# Shaping a minibinder against a bacterial TPP-binding domain

The target, from a bacterial thiamine pyrophosphate enzyme TPP-binding domain-containing protein: MKKERALEIVLGCIPETTATLCCNGHISRQVYATGDKPGRFYMIGSMGMAPSIGLGICVAKPGQHVAVIDGDGNVLMNMGALASVASQQPKHFTHFCFDNGRHASTGGQRTITDKIDLAAIAGAAGYGWAKRCEDESQLEALAKEALATEGPSFLLVKVDPGGLAEGTARVDITPEDMARRLKQFIAS

The starting design, a minibinder of 66 residues: NFDDDNISKSEAEELLMIYFAQIMQTDDPKEKKKLAKKAIKAAKKYLKGNEEAFEFMRKVIKVFFS

Co-folded model of the target and the binder:
């Protein structure tokens, strides 16, 4: 399935009250291009840190729902984050991984995810719900199930290889303003 | 053939998550400053060799410190 369409479907399922943390590189820019929202946080050069920040929010604010929008390259770069998340058993943590078999932030080189199953790995790490989606027609239902399930949940979304669409905007929000916005968003 | 940096990076990532959560849970400025220093040290180790990522995380931690 096309990555931009898959992102549109998944983002459309995420409630307005859910903090949405996007991994660095193409995913942050592609999510930003769909229209910015107050609950969205775009990583810059963070090398797989989005799940770690999301877990920190869940630990500090147990009633806050968190969704992480990740890529296969970022998950592979910090697979220890899967164990960290699973060890804390956060109830309101949903982890989406868009897997195209490429390192988008490093120039599109192949990843090993055409030979391994990150959803199976997340399940073995201790995610109570971990599933793989290859069919666009099932994506909305699976995304809603992942968000409704007592977490941590992991949905692997298999997408076609491809780069950024020509003219995709860069994230035009400073790290400080993004952090202030996130801090206000998760305040009780 | 054993990569000690990966073990270090995993420990630094776990510590960074812990300190970040603790900063968000406390209103005491003195404790926030202490935790912010620890979080920056962990971020520097985890993000060794990636200056852009480190500067991003330092700015984020600084906001949550204040």
């Amino acid at each position: 399935m096309k990555k931009e369409r898959a992102l549109e479907i998944v983002l459309g399922c995420i409630p307005e009250t859910t903090a949405t943390l996007c991994c660095n590189g193409h995913i942050s820019r592609q999510v930003y291009a769909t229209g910015d929202k107050p609950g969205r946080f775009y990583m810059i050069g963070s090398m797989g840190m989005a799940p770690s920040i999301g877990l920190g929010i869940c630990v500090a604010k147990p009633g806050q729902h968190v969704a992480v929008i990740d890529g296969d390259g970022n998950v592979l770069m910090n697979m220890g984050a899967l164990a960290s998340v699973a060890s804390q058993q956060p109830k309101h943590f949903t982890h989406f991984c868009f897997d195209n078999g490429r390192h988008a932030s490093t120039g599109g080189q192949r990843t090993i995810t055409d030979k391994i199953d990150l959803a199976a790995i997340a399940g073995a790490a201790g995610y109570g719900w971990a599933k793989r989606c290859e069919d666009e027609s099932q994506l909305e239902a699976l995304a809603k199930e992942a968000l409704a399930t007592e977490g941590p949940s992991f949905l692997l979304v298999k997408v076609d290889p491809g780069g950024l669409a020509e003219g995709t905007a860069r994230v035009d929000i400073t790290p400080e303003d993004m952090a202030r916005r996130l801090k206000q968003f998760i305040a009780s | 053939n054993f990569d000690d940096d990966n073990i270090s990076k995993s420990e630094a990532e776990e510590l960074l998550m812990i300190y970040f959560a603790q900063i968000m849970q406390t209103d005491d400025p003195k404790e926030k400053k202490k935790l912010a220093k620890k979080a920056i040290k962990a971020a520097k180790k985890y993000l060794k060799g990636n200056e852009e990522a480190f500067e991003f995380m330092r700015k984020v931690i600084k906001v949550f410190f204040s």

The site is largely nonpolar. Binder helix 1 lies along the target helix running from Met49 to Ala60, while helix 2 reaches the loop around target Met47. Helix 3 covers target Phe41, Met43 and Ile44, along with the helical stretch from Pro175 to Lys183.

All structures and effects described here come from computation, and none from experiment. Each design is compared with its parent, the best design up to that point.

## The nonpolar faces of helices 1 and 3

Design 1 makes the change Phe56Pro and is a far poorer predicted binder. In the parent, the ring lies among target Phe41, Met43, Ile44, Pro175 and Met178; with proline, no reliable binding arrangement emerges. Proline cannot cover the same surface and lacks the amide hydrogen that helical bonding needs, so both the packing and helix 3 itself probably suffer.

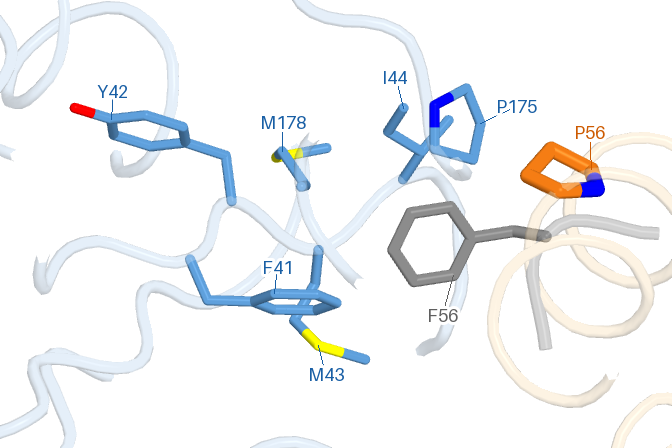
Phe56Pro, with the old side chain in gray, the new one in orange, and target residues including Phe41, Met43 and Pro175 in blue. Only one of the repeated predictions is pictured each time, with dashes for its possible hydrogen bonds; the discussion ignores those that don't recur across predictions.

Design 2 combines Met17Arg with Phe20Met and ranks lower. Arg17 keeps methionine's contact with target Leu55 but loses Ser52, and Met20 gives up the ring's contact with target Ile53 without finding a steady partner. Elsewhere, binder Ala53 gains target Ser46, while binder Leu47 leaves target Met47. Thinner nonpolar packing along helix 1 is a likely cause, though the changes cannot be judged separately.

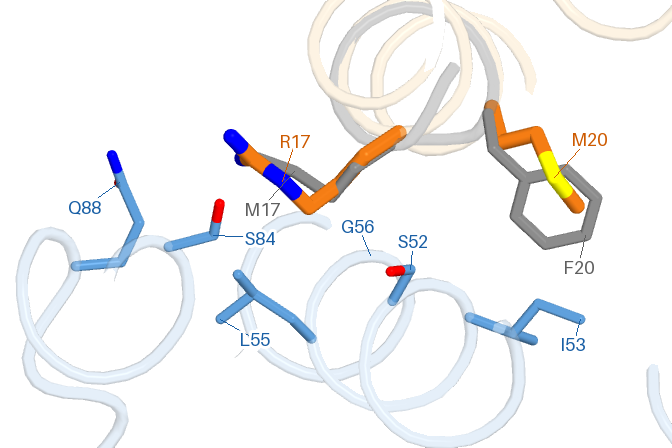
Met17Arg and Phe20Met beside target Ser52, Ile53 and Leu55.

Design 3, carrying Gln25Met and Val63His, is strongly disfavored by the calculation. The parent's Gln25 rests on target Ala60, and its Val63 sits against target Glu176, Ala179 and Arg180, with a backbone hydrogen bond to Lys183. The altered binder cannot be placed with confidence. A larger, polar histidine may fit poorly against the target helix, but either change could be responsible.

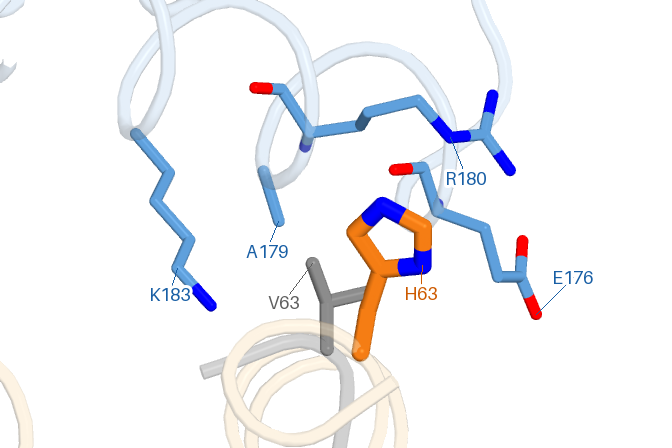
Val63His with target Glu176, Ala179, Arg180 and Lys183.

In design 4, Val60Leu gives a poorer predicted binder. Leucine touches target Phe41 and Ala179 just as valine does, and binder Lys59 gains a salt bridge to target Glu176. However, binder Phe20 loses target Ile53, and binder Tyr46 and Leu47 both lose target Met47. The longer side chain may shift the binder enough to loosen these other contacts.

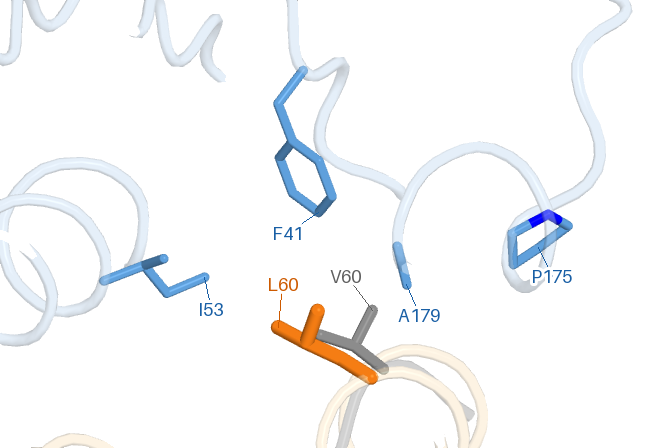
Val60Leu among target Phe41, Ile53, Pro175 and Ala179.

Design 5 introduces Ala21Leu and ranks far lower. Both side chains contact target Gly56 and Val59, so the partners alone do not explain the result. Glycine lets a neighboring helix approach closely, and the space may suit a methyl group while crowding leucine.

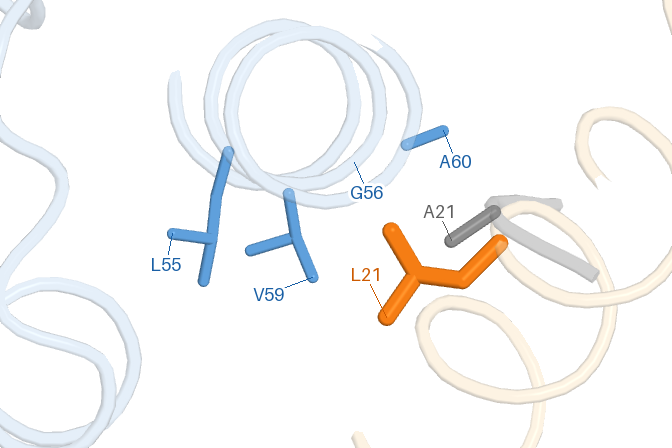
Ala21Leu opposite target Leu55, Gly56, Val59 and Ala60.

## The target loops around Ile44 and Asn78

Glu52Ile, in design 6, is predicted to destabilize the complex greatly. Glutamate lies against target Ile44, whereas isoleucine only grazes target Gly45. A nonpolar neighbor does not guarantee that a nonpolar replacement will fit: the branched isoleucine may lack the reach and flexibility of glutamate, which can pack with its stem while leaving its charge in water.

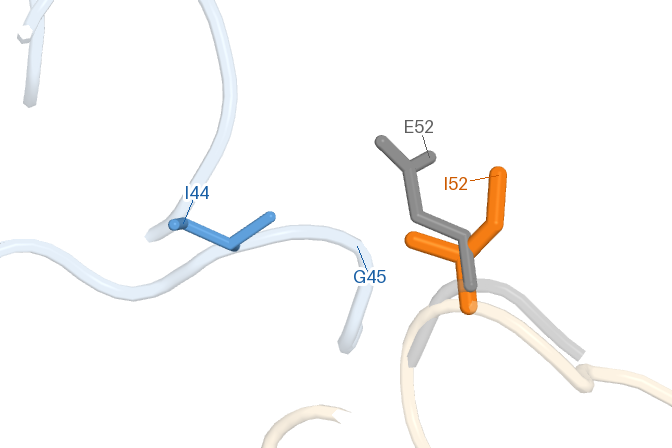
Glu52Ile next to target Ile44 and Gly45.

Design 7 pairs Glu13Arg with Ala53Gly and is a far better predicted binder. Glu13 hydrogen-bonds to target Ser52 and touches Asn78; Arg13 instead hydrogen-bonds to Asn78 and lies against both it and Gly80. Binder Ala53 only brushes target Ile44, and Gly53 extends this light contact to Gly45 and Ser46.

Nearby, binder Glu14 gains a hydrogen bond to target Ser84, and binder Met24 and Met57 reach target Lys61 and Ser46, respectively, although binder Leu47 leaves target Met47. Arginine's long reach and donor groups may suit the Asn78 loop, while glycine may let helix 3 settle closer. Neither change is tested alone, and both pass into the new parent.

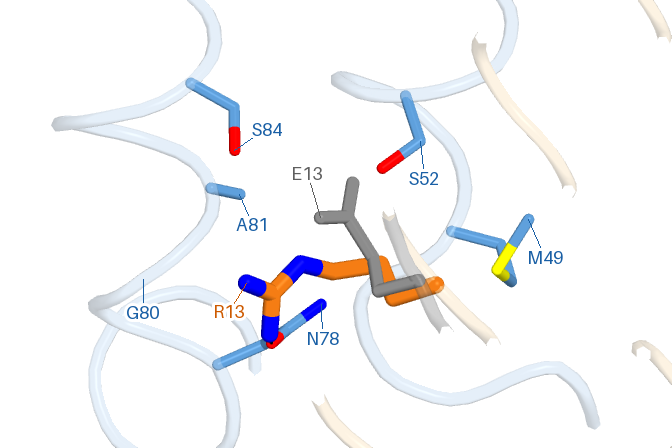
Glu13Arg with target Ser52, Asn78, Gly80 and Ser84.

## Along the target helices

Design 8, with Leu16Lys and Ala21Val, ranks far below this parent. Lys16 still touches target Met49 but brings a charge to a nonpolar contact. Val21 keeps target Val59 and loses Gly56. Binder Arg13, Glu14 and Met24 also lose contacts, although Phe64 gains target Ala179. The pattern fits crowding at position 21, but the lysine may contribute as well.

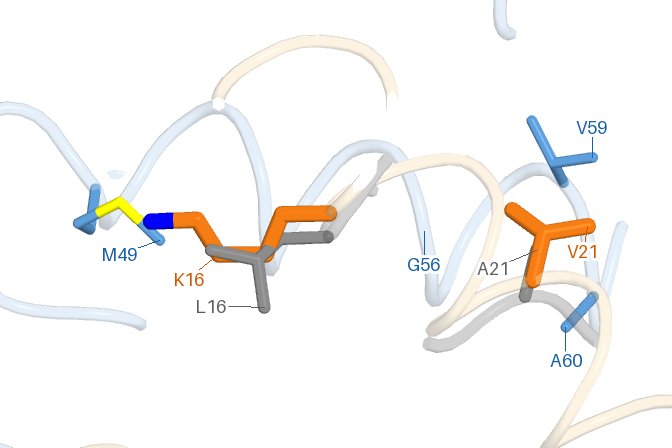
Leu16Lys and Ala21Val with target Met49, Gly56 and Val59.

Glu14Asp and Val63Trp together make design 9, which the calculation strongly disfavors. The shorter Asp14 scarcely reaches target Ser84 and loses the hydrogen bond. Trp63 retains target Glu176 and Arg180 but loses Ala179, and binder Met24, Tyr46 and Val60 also shed contacts. The indole may be too bulky for the place valine occupies, though this design does not isolate it.

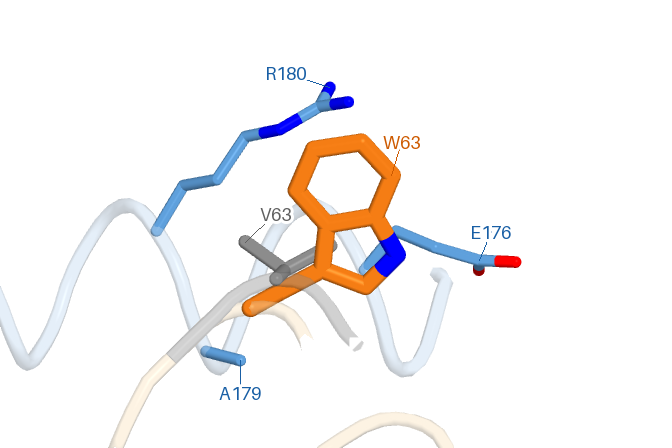
Val63Trp against target Glu176, Ala179 and Arg180.

Design 10 carries Met24Arg and ranks about level with the parent. Arginine keeps target Ala60 and Lys61 but loses methionine's contacts with Ile57 and Ile186. Binder Phe20, Ile23 and Phe64 gain contacts, while Gln25 and Tyr46 lose some. Arginine's nonpolar stem may partly stand in for methionine, with gains offsetting losses. The parent retains Met24.

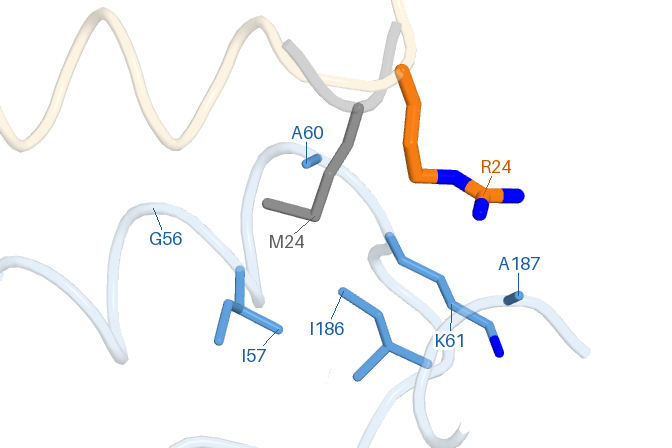
Met24Arg near target Ile57, Ala60, Lys61 and Ile186.

With Glu14Gln, design 11 leaves predicted binding essentially unchanged. The hydrogen bond to target Ser84 fades to a marginal contact, so that bond appears to contribute little. This points toward Trp63 as the larger problem in design 9, although aspartate and glutamine need not behave alike. Glu14 stays.

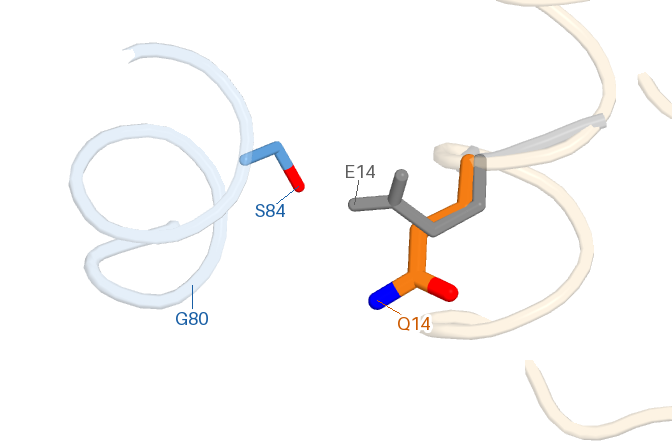
Glu14Gln beside target Gly80 and Ser84.

Design 12 makes the change Ala21Leu in the parent that now carries Arg13 and Gly53, and it is a much poorer predicted binder. Leucine keeps target Val59 but trades Gly56 for Leu55. Binder Arg13, Glu14 and Met17 lose target Gly80, Ser84 and Leu55, respectively, and new contacts from binder Met24 and Val63 do not compensate. As in designs 5 and 8, extra bulk here plausibly prevents helix 1 from seating closely.

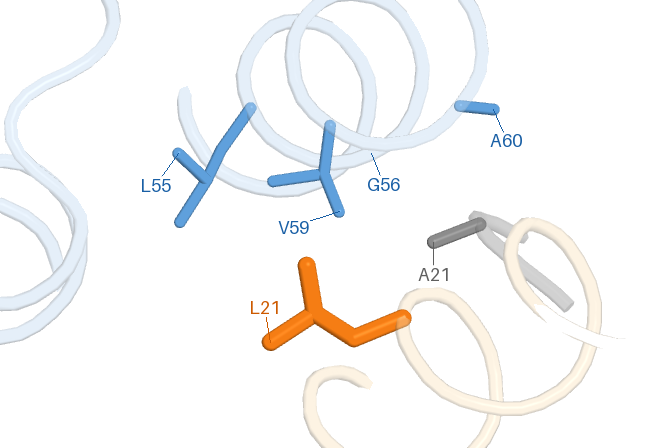
Ala21Leu alongside target Leu55, Gly56 and Val59.

## The Met47 loop and the Phe41 patch

Tyr46Ser, the change in design 13, is predicted to destabilize the complex. Tyrosine lies on target Met49 and hydrogen-bonds to target Asn78 and the backbone of Met47, whereas serine makes no lasting contact. Binder Arg13 exchanges target Gly80 for Met49, and binder Glu14 and Met24 lose contacts. Serine also has a hydroxyl, but apparently the ring is needed to carry it to the target and supply packing.

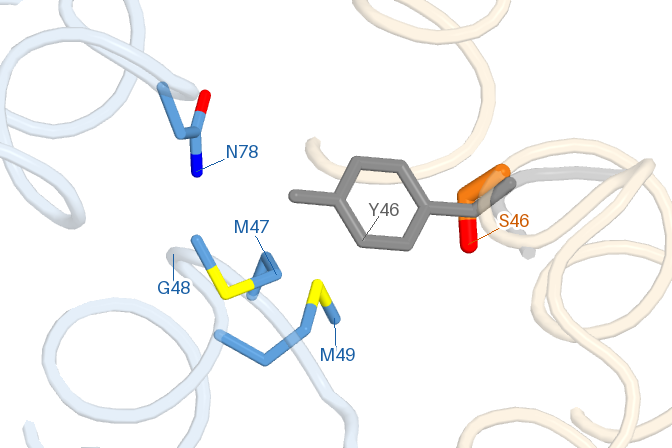
Tyr46Ser with target Met47, Gly48, Met49 and Asn78.

Design 14 joins Phe20Thr to Phe56Trp and ranks lower. Thr20 touches target Gly56 in place of Ile53. Trp56 keeps most of phenylalanine's partners, adding target Tyr42 and losing Met178, while binder Met57 moves from target Ser46 to Met49. The patch seems able to hold a larger ring, so the cost could lie in an imperfect fit there, in the loss of Phe20, or in both.

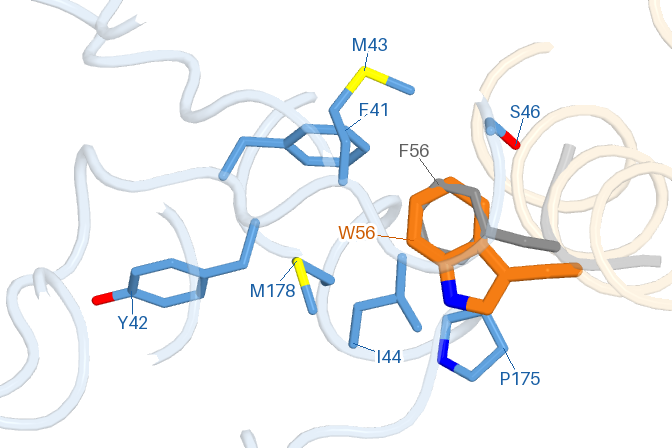
Phe56Trp among target Phe41, Tyr42, Met43, Ile44, Pro175 and Met178.

Design 15 contains Phe56Val and Phe64Ala and is heavily disfavored by the calculation. In the parent, Phe56 covers the patch around target Phe41, and Phe64 lies against target Leu182, Lys183 and Ile186, with a backbone hydrogen bond to Lys183. Without these rings, the binder's position on the target is uncertain. Helix 3 probably loses too much buried surface, although each ring's share is unknown.

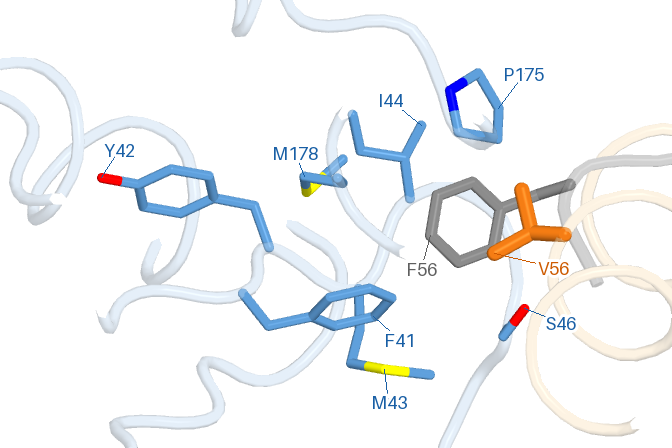
Phe56Val facing target Phe41, Met43, Ile44, Pro175 and Met178.

## The surface around target Leu55

Design 16 introduces Met17Trp and ranks higher. Methionine contacts target Ser52, Leu55 and Gly56; tryptophan keeps Ser52 and Leu55, gives up Gly56, and extends to Val59 and Gln88. The broad indole probably buries more surface across the neighboring target helices, whereas the charged arginine of design 2 touches only Leu55. The change is kept.

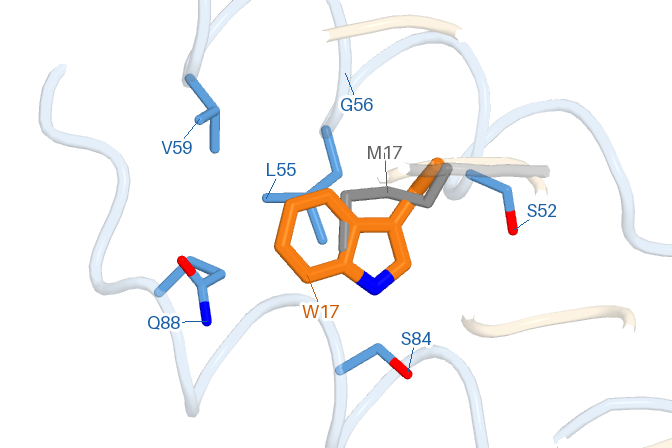
Met17Trp with target Ser52, Leu55, Val59 and Gln88.

## The interface as a whole

Design 16 is the best overall, combining Glu13Arg, Met17Trp and Ala53Gly. It is a far better predicted binder than the starting design, and its interface is modelled with confidence.

Its sequence is: NFDDDNISKSEARELLWIYFAQIMQTDDPKEKKKLAKKAIKAAKKYLKGNEEGFEFMRKVIKVFFS

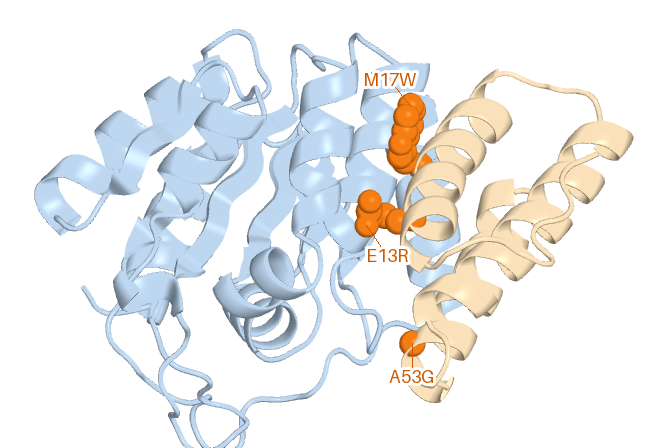
The final complex, with the target in pale blue, the binder in pale orange, and side chains that differ from the start as orange spheres.

The predictions favor a nonpolar core with large and small side chains in particular places. On binder helix 3, Phe56 covers the target's Phe41 patch and Phe64 meets target Leu182, with compact valines at 60 and 63 between them. On helix 1, they favor a broad aromatic at 17 and a small alanine at 21, opposite target Gly56. Binder Leu16 and Phe20 add nonpolar packing, though, like Val63 and Phe64, they are changed only alongside other residues.

At the target loops, the calculation favors binder Tyr46 for packing and hydrogen bonding, Glu52 over isoleucine, and Arg13 together with Gly53. Binder positions 14 and 24 are more permissive, accepting glutamine and arginine, respectively. The changes to avoid, by these predictions, are added bulk at 21 or 60 and probably at 63, proline at 56, and replacement of the interface's aromatic rings with small side chains.